# Mutations in a minibinder against CheW

The target was the chemotaxis protein CheW from Clostridiaceae.

Target sequence: MNANVENNKQYVIFKLEDEFYGVPITFVETIEKVTEITRVPNSPHYVKGVINLRGEVVPVIDLRRRFQFQDKELTEESRIIVLALEDINVGFLVEGSSEVLTIEPDDIDKTTNFVNSFDDDYISGIGKVKDRMIIIVNIYKILGIEAN

Starting minibinder sequence: GKKELIKKIKELILKMYNYLKPPKSPNDKKLIKLQKKNPDLILEGWDLFEEGFEVEMKGTEEEMKKQIEKMEKVHKKLEEAANQ

The predicted pose of the binder on its target:
């Protein structure tokens, strides 16, 4: 963890399908171990269910399903990254998350080919830090809502 | 404004959740009875519960007000059924 970094350059790192992804730390409220997730009947297939987080019912998005990966069993390393977007909370179910990294803006590749070439809006860029590639996600597109 | 409407939707989501969630033990006798006797109401409840999250995230103030009215009506039905 980088002790001298401003929050706007810090990313919570999570794992899916042997790749590393990042979400800006300013959106992250907490990271929870996976507990009981209550299924919601007739919800979209990418919604895993809900959790009751200290009296607030938070929907949990199964990112594997959202990105159209095959289903995978939860493990001891699975996490729910709870995001706060203004007045709403939502969780991302991920295969692991144990790091916060600083990624300088100059180290983020946001070329038009990468962002626009597949009509896939879930990725906002590729960060390179040390010898690692970090896929930076677009939270608003994953949730299907408008950014301000 | 929108903030107050979102707060109300969150309250209703939690209140409805308490009737809709799976029973955790046989000591939940009232919840078990409610759900077994009222399957259509429980399904209606879950549909509004899911819609509540969508309206919270994407809804206009008008959509939020309408959602609150629907959720209050079904929550009242759940309360009444639970007291049967």
């Amino acid at each position: 963890m980088n002790a001298n970094v401003e929050n706007n350059k810090q990313y919570v790192i999570f794992k899916l399908e042997d790749e590393f992804y990042g979400v800006p730390i300013t959106f992250v409220e907490t990271i929870e171990k996976v507990t009981e997730i209550t299924r919601v009947p007739n919800s979209p297939h990418y919604v895993k269910g809900v959790i009751n987080l200290r009296g607030e019912v938070v929907p949990v998005i199964d990112l594997r399903r959202r990105f159209q990966f095959q289903d995978k069993e939860l493990t001891e390393e699975s996490r729910i990254i709870v995001l706060a977007l203004e007045d709403i909370n939502v969780g991302f179910l991920v295969e692991g998350s144990s790091e916060v990294l600083t990624i300088e803006p100059d180290d983020i590749d946001k070329t038009t080919n990468f962002v626009n070439s597949f009509d896939d809006d879930y990725i906002s860029g590729i960060g390179k830090v040390k010898d690692r590639m970090i896929i930076i996600v677009n939270i608003y597109k994953i949730l299907g809502i408008e950014a301000n | 404004g929108k903030k107050e409407l979102i707060k109300k939707i969150k309250e209703l989501i939690l209140k409805m959740y308490n009737y809709l969630k799976p029973p955790k033990s046989p000591n939940d006798k009232k919840l078990i009875k409610l759900q077994k006797k009222n399957p259509d109401l429980i399904l209606e409840g879950w549909d509004l519960f899911e819609e509540g999250f969508e309206v919270e995230m994407k809804g206009t103030e008008e959509e939020m007000k309408k959602q609150i009215e629907k959720m209050e009506k079904v929550h009242k039905k759940l309360e009444e059924a639970a007291n049967q």

All structures and binding effects were computed rather than measured, and may be mistaken.

## L14W and E56R

The design carrying L14W and E56R was predicted to be a large regression from the starting sequence, which served as the first template. Binder L14, in helix 1, had rested against target V57, and binder E56, in helix 3, against target I88. The mutant could not be placed reliably on CheW, so its contacts were unknown. A bulky tryptophan may have crowded the strand bearing V57, or arginine may have suited the nonpolar I88 poorly. Neither mutation was kept.

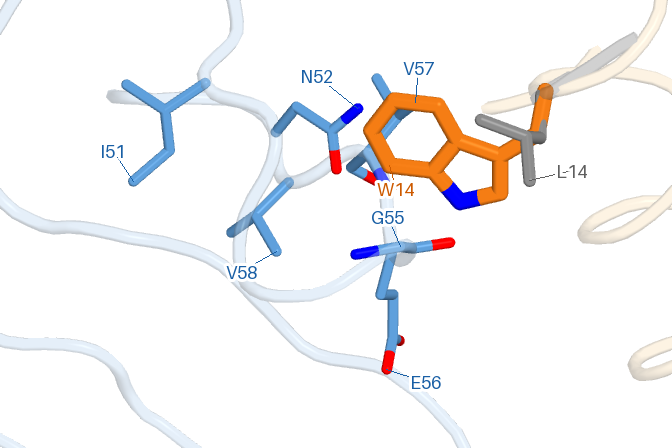
L14W overlaid on the template's pose near target N52, G55 and V57, with the old side chain in gray, the new one in orange and target residues in blue. In every panel, a dashed line is a polar contact in that particular model; the discussion ignores those that don't recur across predictions.

## F49M and F53D

Together, F49M and F53D amounted to a large loss for predicted binding. These helix 3 phenylalanines had covered a hydrophobic patch, F49 touching target V40, V50 and V57, and F53 touching target V50, V57 and P59. No dependable complex emerged after their replacement. The cost of burying a charged aspartate was a plausible cause, although its effect could not be separated from that of F49M.

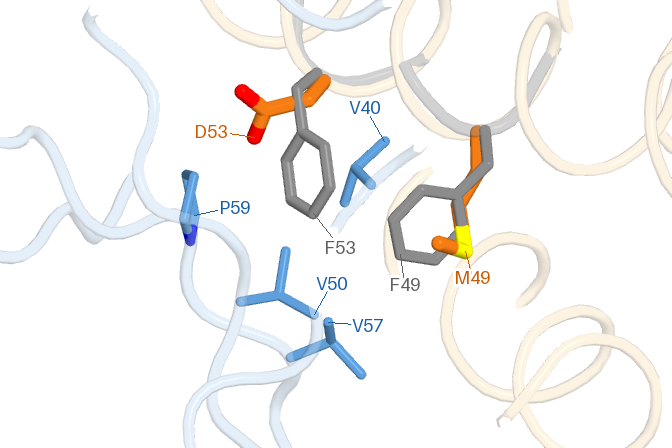
F53D and F49M overlaid on the template's pose, with target V40, V50, V57 and P59.

## K10I

K10I was expected to weaken binding greatly. Binder K10, in helix 1, had formed a salt bridge with target E56 and a hydrogen bond to the backbone of target D87. An isoleucine side chain can make neither interaction, and the design had no well-defined binding mode. The lysine therefore appeared to act as a polar anchor, and it stayed in the template.

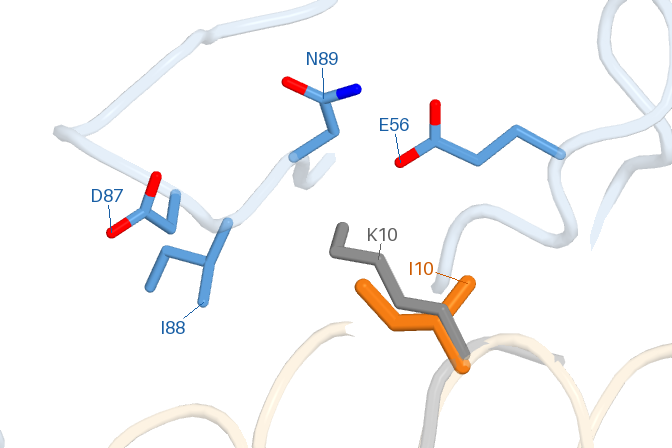
K10I overlaid on the template's pose, with target E56, D87, I88 and N89.

## I6R

Relative to the template, I6R was a severe predicted regression. Binder I6, in helix 1, had lain against D87 in a target loop. Although arginine can pair with aspartate, the position of the mutant on CheW was too uncertain to show any such pairing. The site may have favored the compact shape of isoleucine over a long, charged side chain.

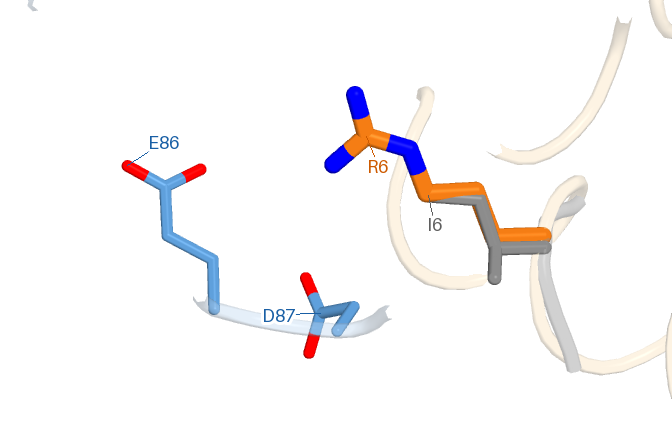
I6R overlaid on the template's pose beside target E86 and D87.

## E56M

The binder mutation E56M registered as a gain for computed binding, and this design became the template. Methionine contacted target I88, just as glutamate had. With the partner unchanged, the likely benefit was chemical: an uncharged, flexible side chain can lie against isoleucine without the cost of stripping water from a carboxylate.

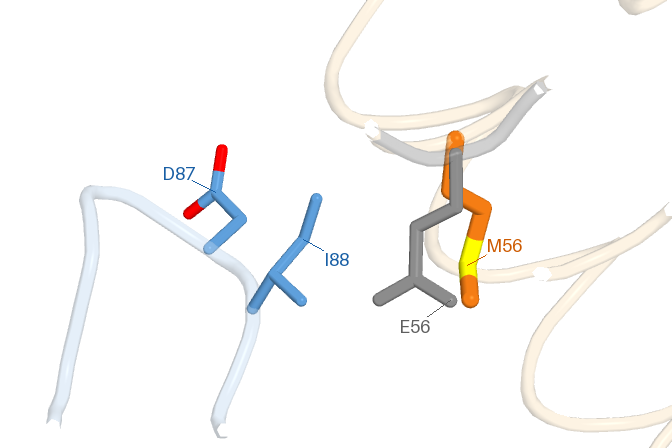
Binder E56M beside target D87 and I88.

## K3I and L14G

K3I with L14G was predicted to weaken binding, and the pair was not retained. In helix 1, K3 had leaned on target D87 and L14 on target V57, whereas their replacements only grazed those residues. Binder F53 also lost contact with V57, although binder D47 gained a hydrogen bond to target N42. Glycine removes nonpolar surface and tends to destabilize helices, which offered an explanation without excluding a contribution from K3I.

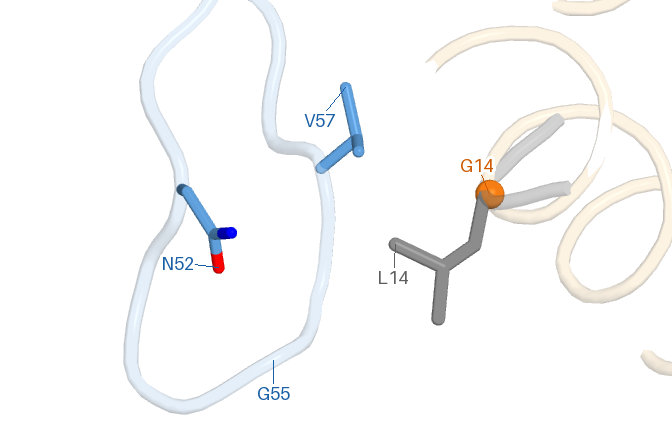
L14G with target N52, G55 and V57.

## K10Y, F49V, E50A and F53W

The combination of K10Y, F49V, E50A and F53W was modelled as a large regression from the template, and it yielded no trustworthy bound structure. It removed the lysine that had engaged target E56 and D87, resized both residues over the patch around target V50 and V57, and shortened the side chain facing target S43. Given the result for K10I, losing the lysine may have been sufficient, but no mutation was isolated here.

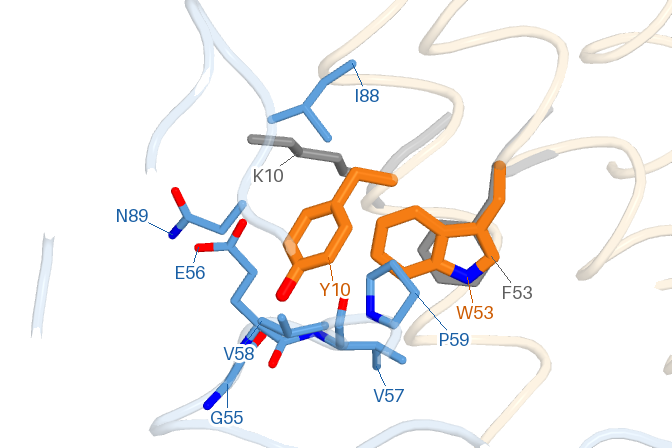
F53W and K10Y overlaid on the template's pose near target E56, V57, P59 and I88.

## K24N

K24N appeared essentially neutral for predicted binding, and the template was unchanged. K24, in a binder loop, had formed a salt bridge with target E36, whereas asparagine made no lasting contact. Binder K10 meanwhile gained a contact with target I88. The bridge probably contributed little, as is common for charge pairs on flexible loops.

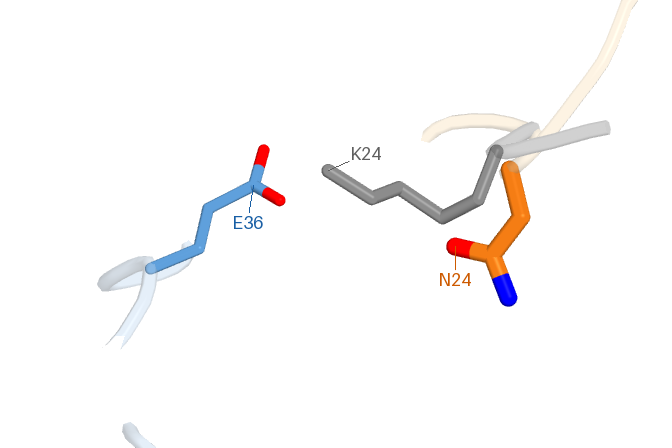
K24N with target E36.

## Q35H and E50L

Q35H and E50L were together expected to strengthen binding, and both entered the template. Binder position 35, in helix 2, had no persistent contact with CheW before or after. In helix 3, E50 had touched target S43, and leucine kept that contact while also reaching target V40. Elsewhere, binder D47 gained a hydrogen bond to target N42, and binder P22 lost its packing against target T38. Better hydrophobic coverage of V40 was the more direct explanation, though the pair was never separated.

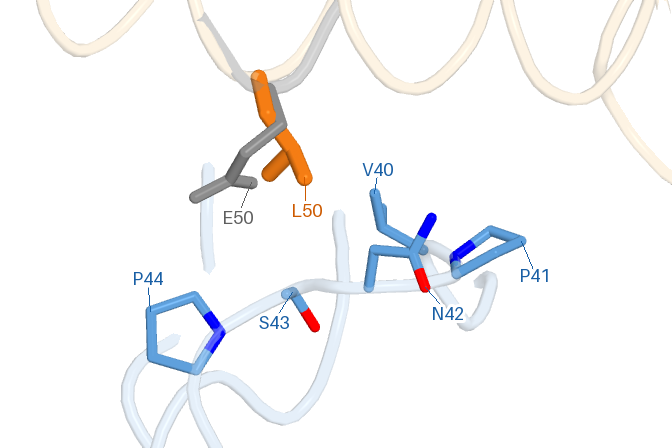
E50L beside the target loop from V40 to P44.

## K2R

K2R was a predicted improvement on the template and was carried forward. Neither lysine nor arginine at this helix 1 position held a stable contact with CheW in this comparison, so the contacts did not explain the result.

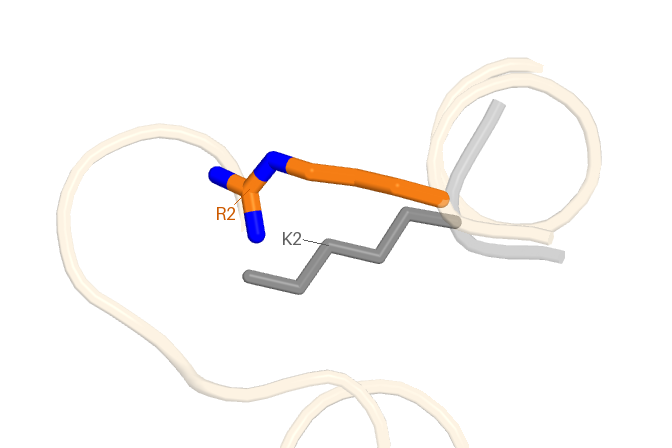
K2R, with no target residue near enough to be drawn.

## Y17F, K24E, F49I and M56L

Taken as a set, Y17F, K24E, F49I and M56L represented a gain for modelled binding and defined the next template. In helix 1, F17 gave up the tyrosine's hydrogen bond to target T38 but still covered target T38, V50 and V57. Binder L56 preserved the contact with target I88. Binder K24 had by then lost its steady contact, and its replacement put a negative charge near target E36. Binder I49 no longer engaged the valine patch that F49 had covered.

The surrounding interface also shifted. Binder W46 reached target V50, F53 reached target I88, and R2 formed a salt bridge with target D87, while binder K3, D47 and K58 lost their respective interactions with target D87, N42 and I145. The smaller residue at 49 may have let neighboring aromatic rings settle closer, but the net gain could have concealed individually unfavorable mutations.

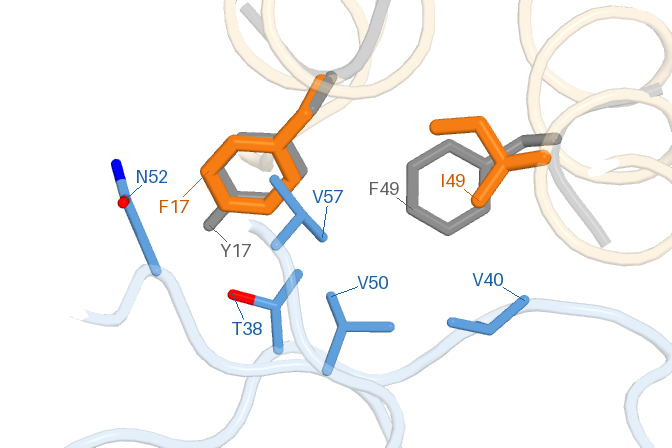
Y17F and F49I with target T38, V40, V50, N52 and V57.

## P22G, E24D, L43A and K58R

The design with P22G, E24D, L43A and K58R was predicted to bind more weakly and was set aside. In the binder loops, G22 lost proline's marginal contact with target T38, and D24 no longer lay close to target E36. R58 formed hydrogen bonds to the backbone of target L143 and G144, where lysine had only brushed G144 and I145. In helix 3, A43 lost the leucine's contact with target P41. That loss, or added flexibility from glycine, may have outweighed the new hydrogen bonds.

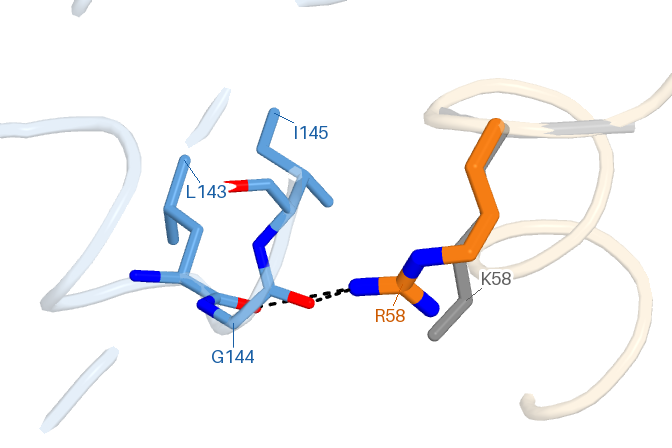
K58R with target L143, G144 and I145.

## I6R and K21L

Against the template, I6R with K21L was computed to be a large regression. Where binder I6 had packed against target D87, arginine formed salt bridges with both E86 and D87. In the binder loop, L21 settled onto target T38, which lysine had scarcely reached. However, binder R2 switched from target D87 to E86, K10 lost its bridge to target E56, and L14 left target G55, although F17 gained target N52. Since I6R had also been damaging alone, it was the likelier cause, perhaps because its new charge pairs disturbed more valuable contacts along helix 1.

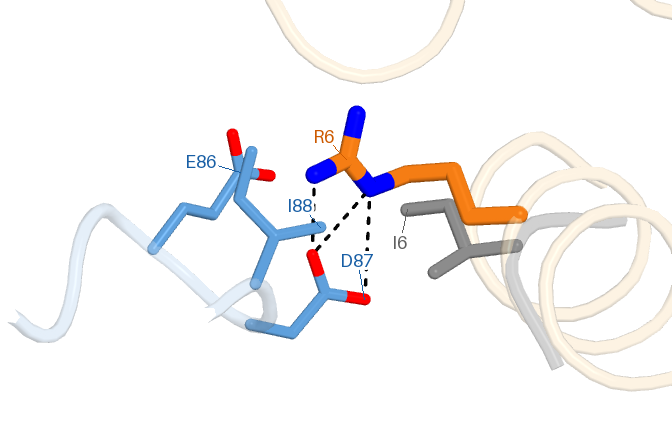
I6R with target E86, D87 and I88.

## F17T

F17T seemed to be of little consequence for predicted binding and was not adopted. Binder F17 had covered target T38, V50 and V57, whereas threonine only skimmed V57. The contacts did not account for this tolerance, which suggested that the ring mattered less than its footprint implied.

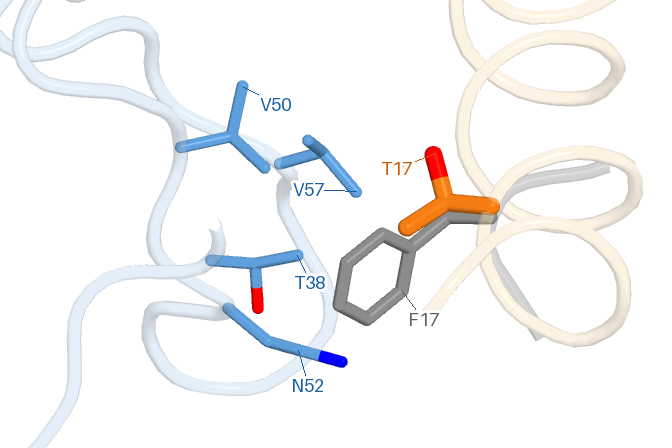
F17T with target T38, V50, N52 and V57.

## I6L, E24D, W46P and L56R

I6L, E24D, W46P and L56R were jointly expected to weaken binding sharply, and no credible placement on CheW was obtained. In the template, I6 had contacted target D87, E24 had lain near target E36, W46 had spanned target T38, V40, P41 and V50, and L56 had met target I88. Proline removed a broad aromatic surface and probably distorted helix 3, while arginine again placed charge at a position facing a nonpolar residue. Either could have contributed, and the milder mutations could not be judged separately.

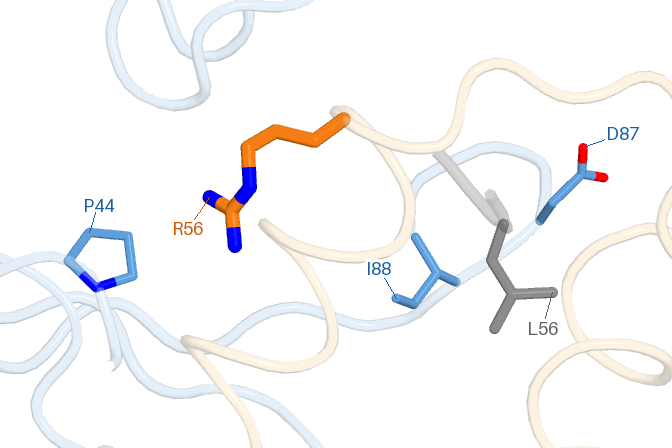
L56R overlaid on the template's pose, with target P44, D87 and I88.

## I13V, F17M, L43P and W46F

The design combining I13V, F17M, L43P and W46F was a major predicted regression from the template. In helix 1, V13 still touched target V57, and M17 still covered target T38, V50 and V57, although L14 lost target G55. In helix 3, P43 exchanged the leucine's contact with target P41 for a faint one with N42, and F46 kept target V40 and P41 but no longer reached T38 or V50. A helical proline and a smaller ring were the most plausible causes, though neither was tested alone.

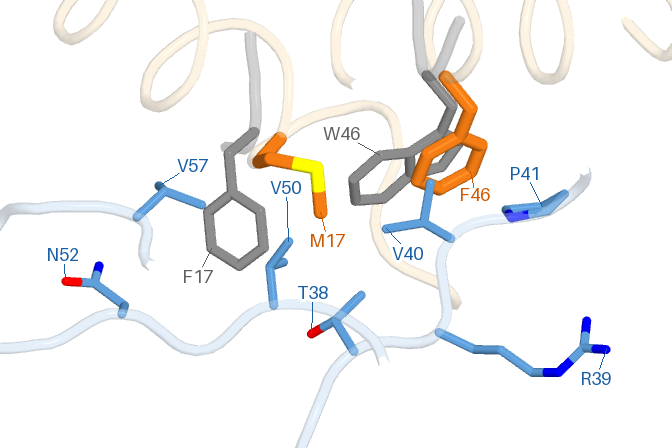
W46F and F17M near target T38, V40, P41, V50 and V57.

## The final design and the preferences of CheW

The best design overall was the template established by Y17F, K24E, F49I and M56L. Relative to the start it carried K2R, Y17F, K24E, Q35H, F49I, E50L and E56L. It was predicted to bind far better, with a confidently modelled interface.

Final minibinder sequence: GRKELIKKIKELILKMFNYLKPPESPNDKKLIKLHKKNPDLILEGWDLILEGFEVLMKGTEEEMKKQIEKMEKVHKKLEEAANQ

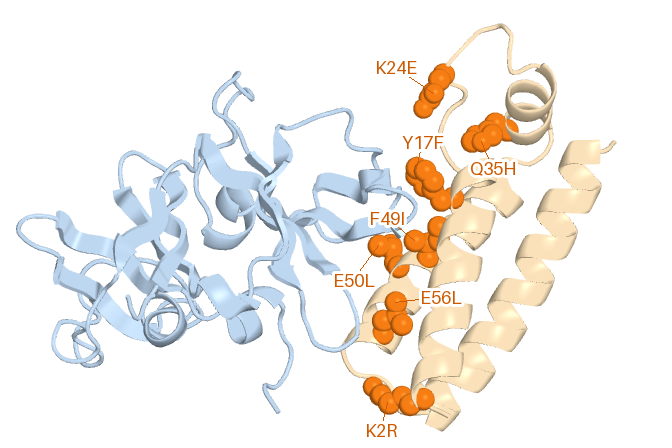
The final complex, with CheW in pale blue, the binder in pale orange and side chains that differ from the start as orange spheres.

The predictions favored broad nonpolar coverage of target V40, P41, V50, V57, P59 and I88. Helix 3 supplied most of it through the large aromatic residues W46 and F53, flanked by L43, L50, L56 and M57, while I13 and L14 in helix 1 met target V57. Within this surface, the preference for a hydrophobic residue at binder position 56 had the most direct support, since the others rested on contacts or combined mutations. At the acidic edge of the site, the predictions favored lysine at binder position 10 to engage target E56 and the D87 backbone, isoleucine at 6, and arginine at 2, which ultimately paired with D87.

Binder positions 17 and 24 were comparatively tolerant, and 49 did not require an aromatic ring in the final context. The predictions argued most clearly against replacing K10 or placing arginine at 6, despite the nearby acidic residues. Less directly, they disfavored aspartate at 53, arginine at 56, smaller side chains at 43 and 46, and glycine or proline within the contacting helices.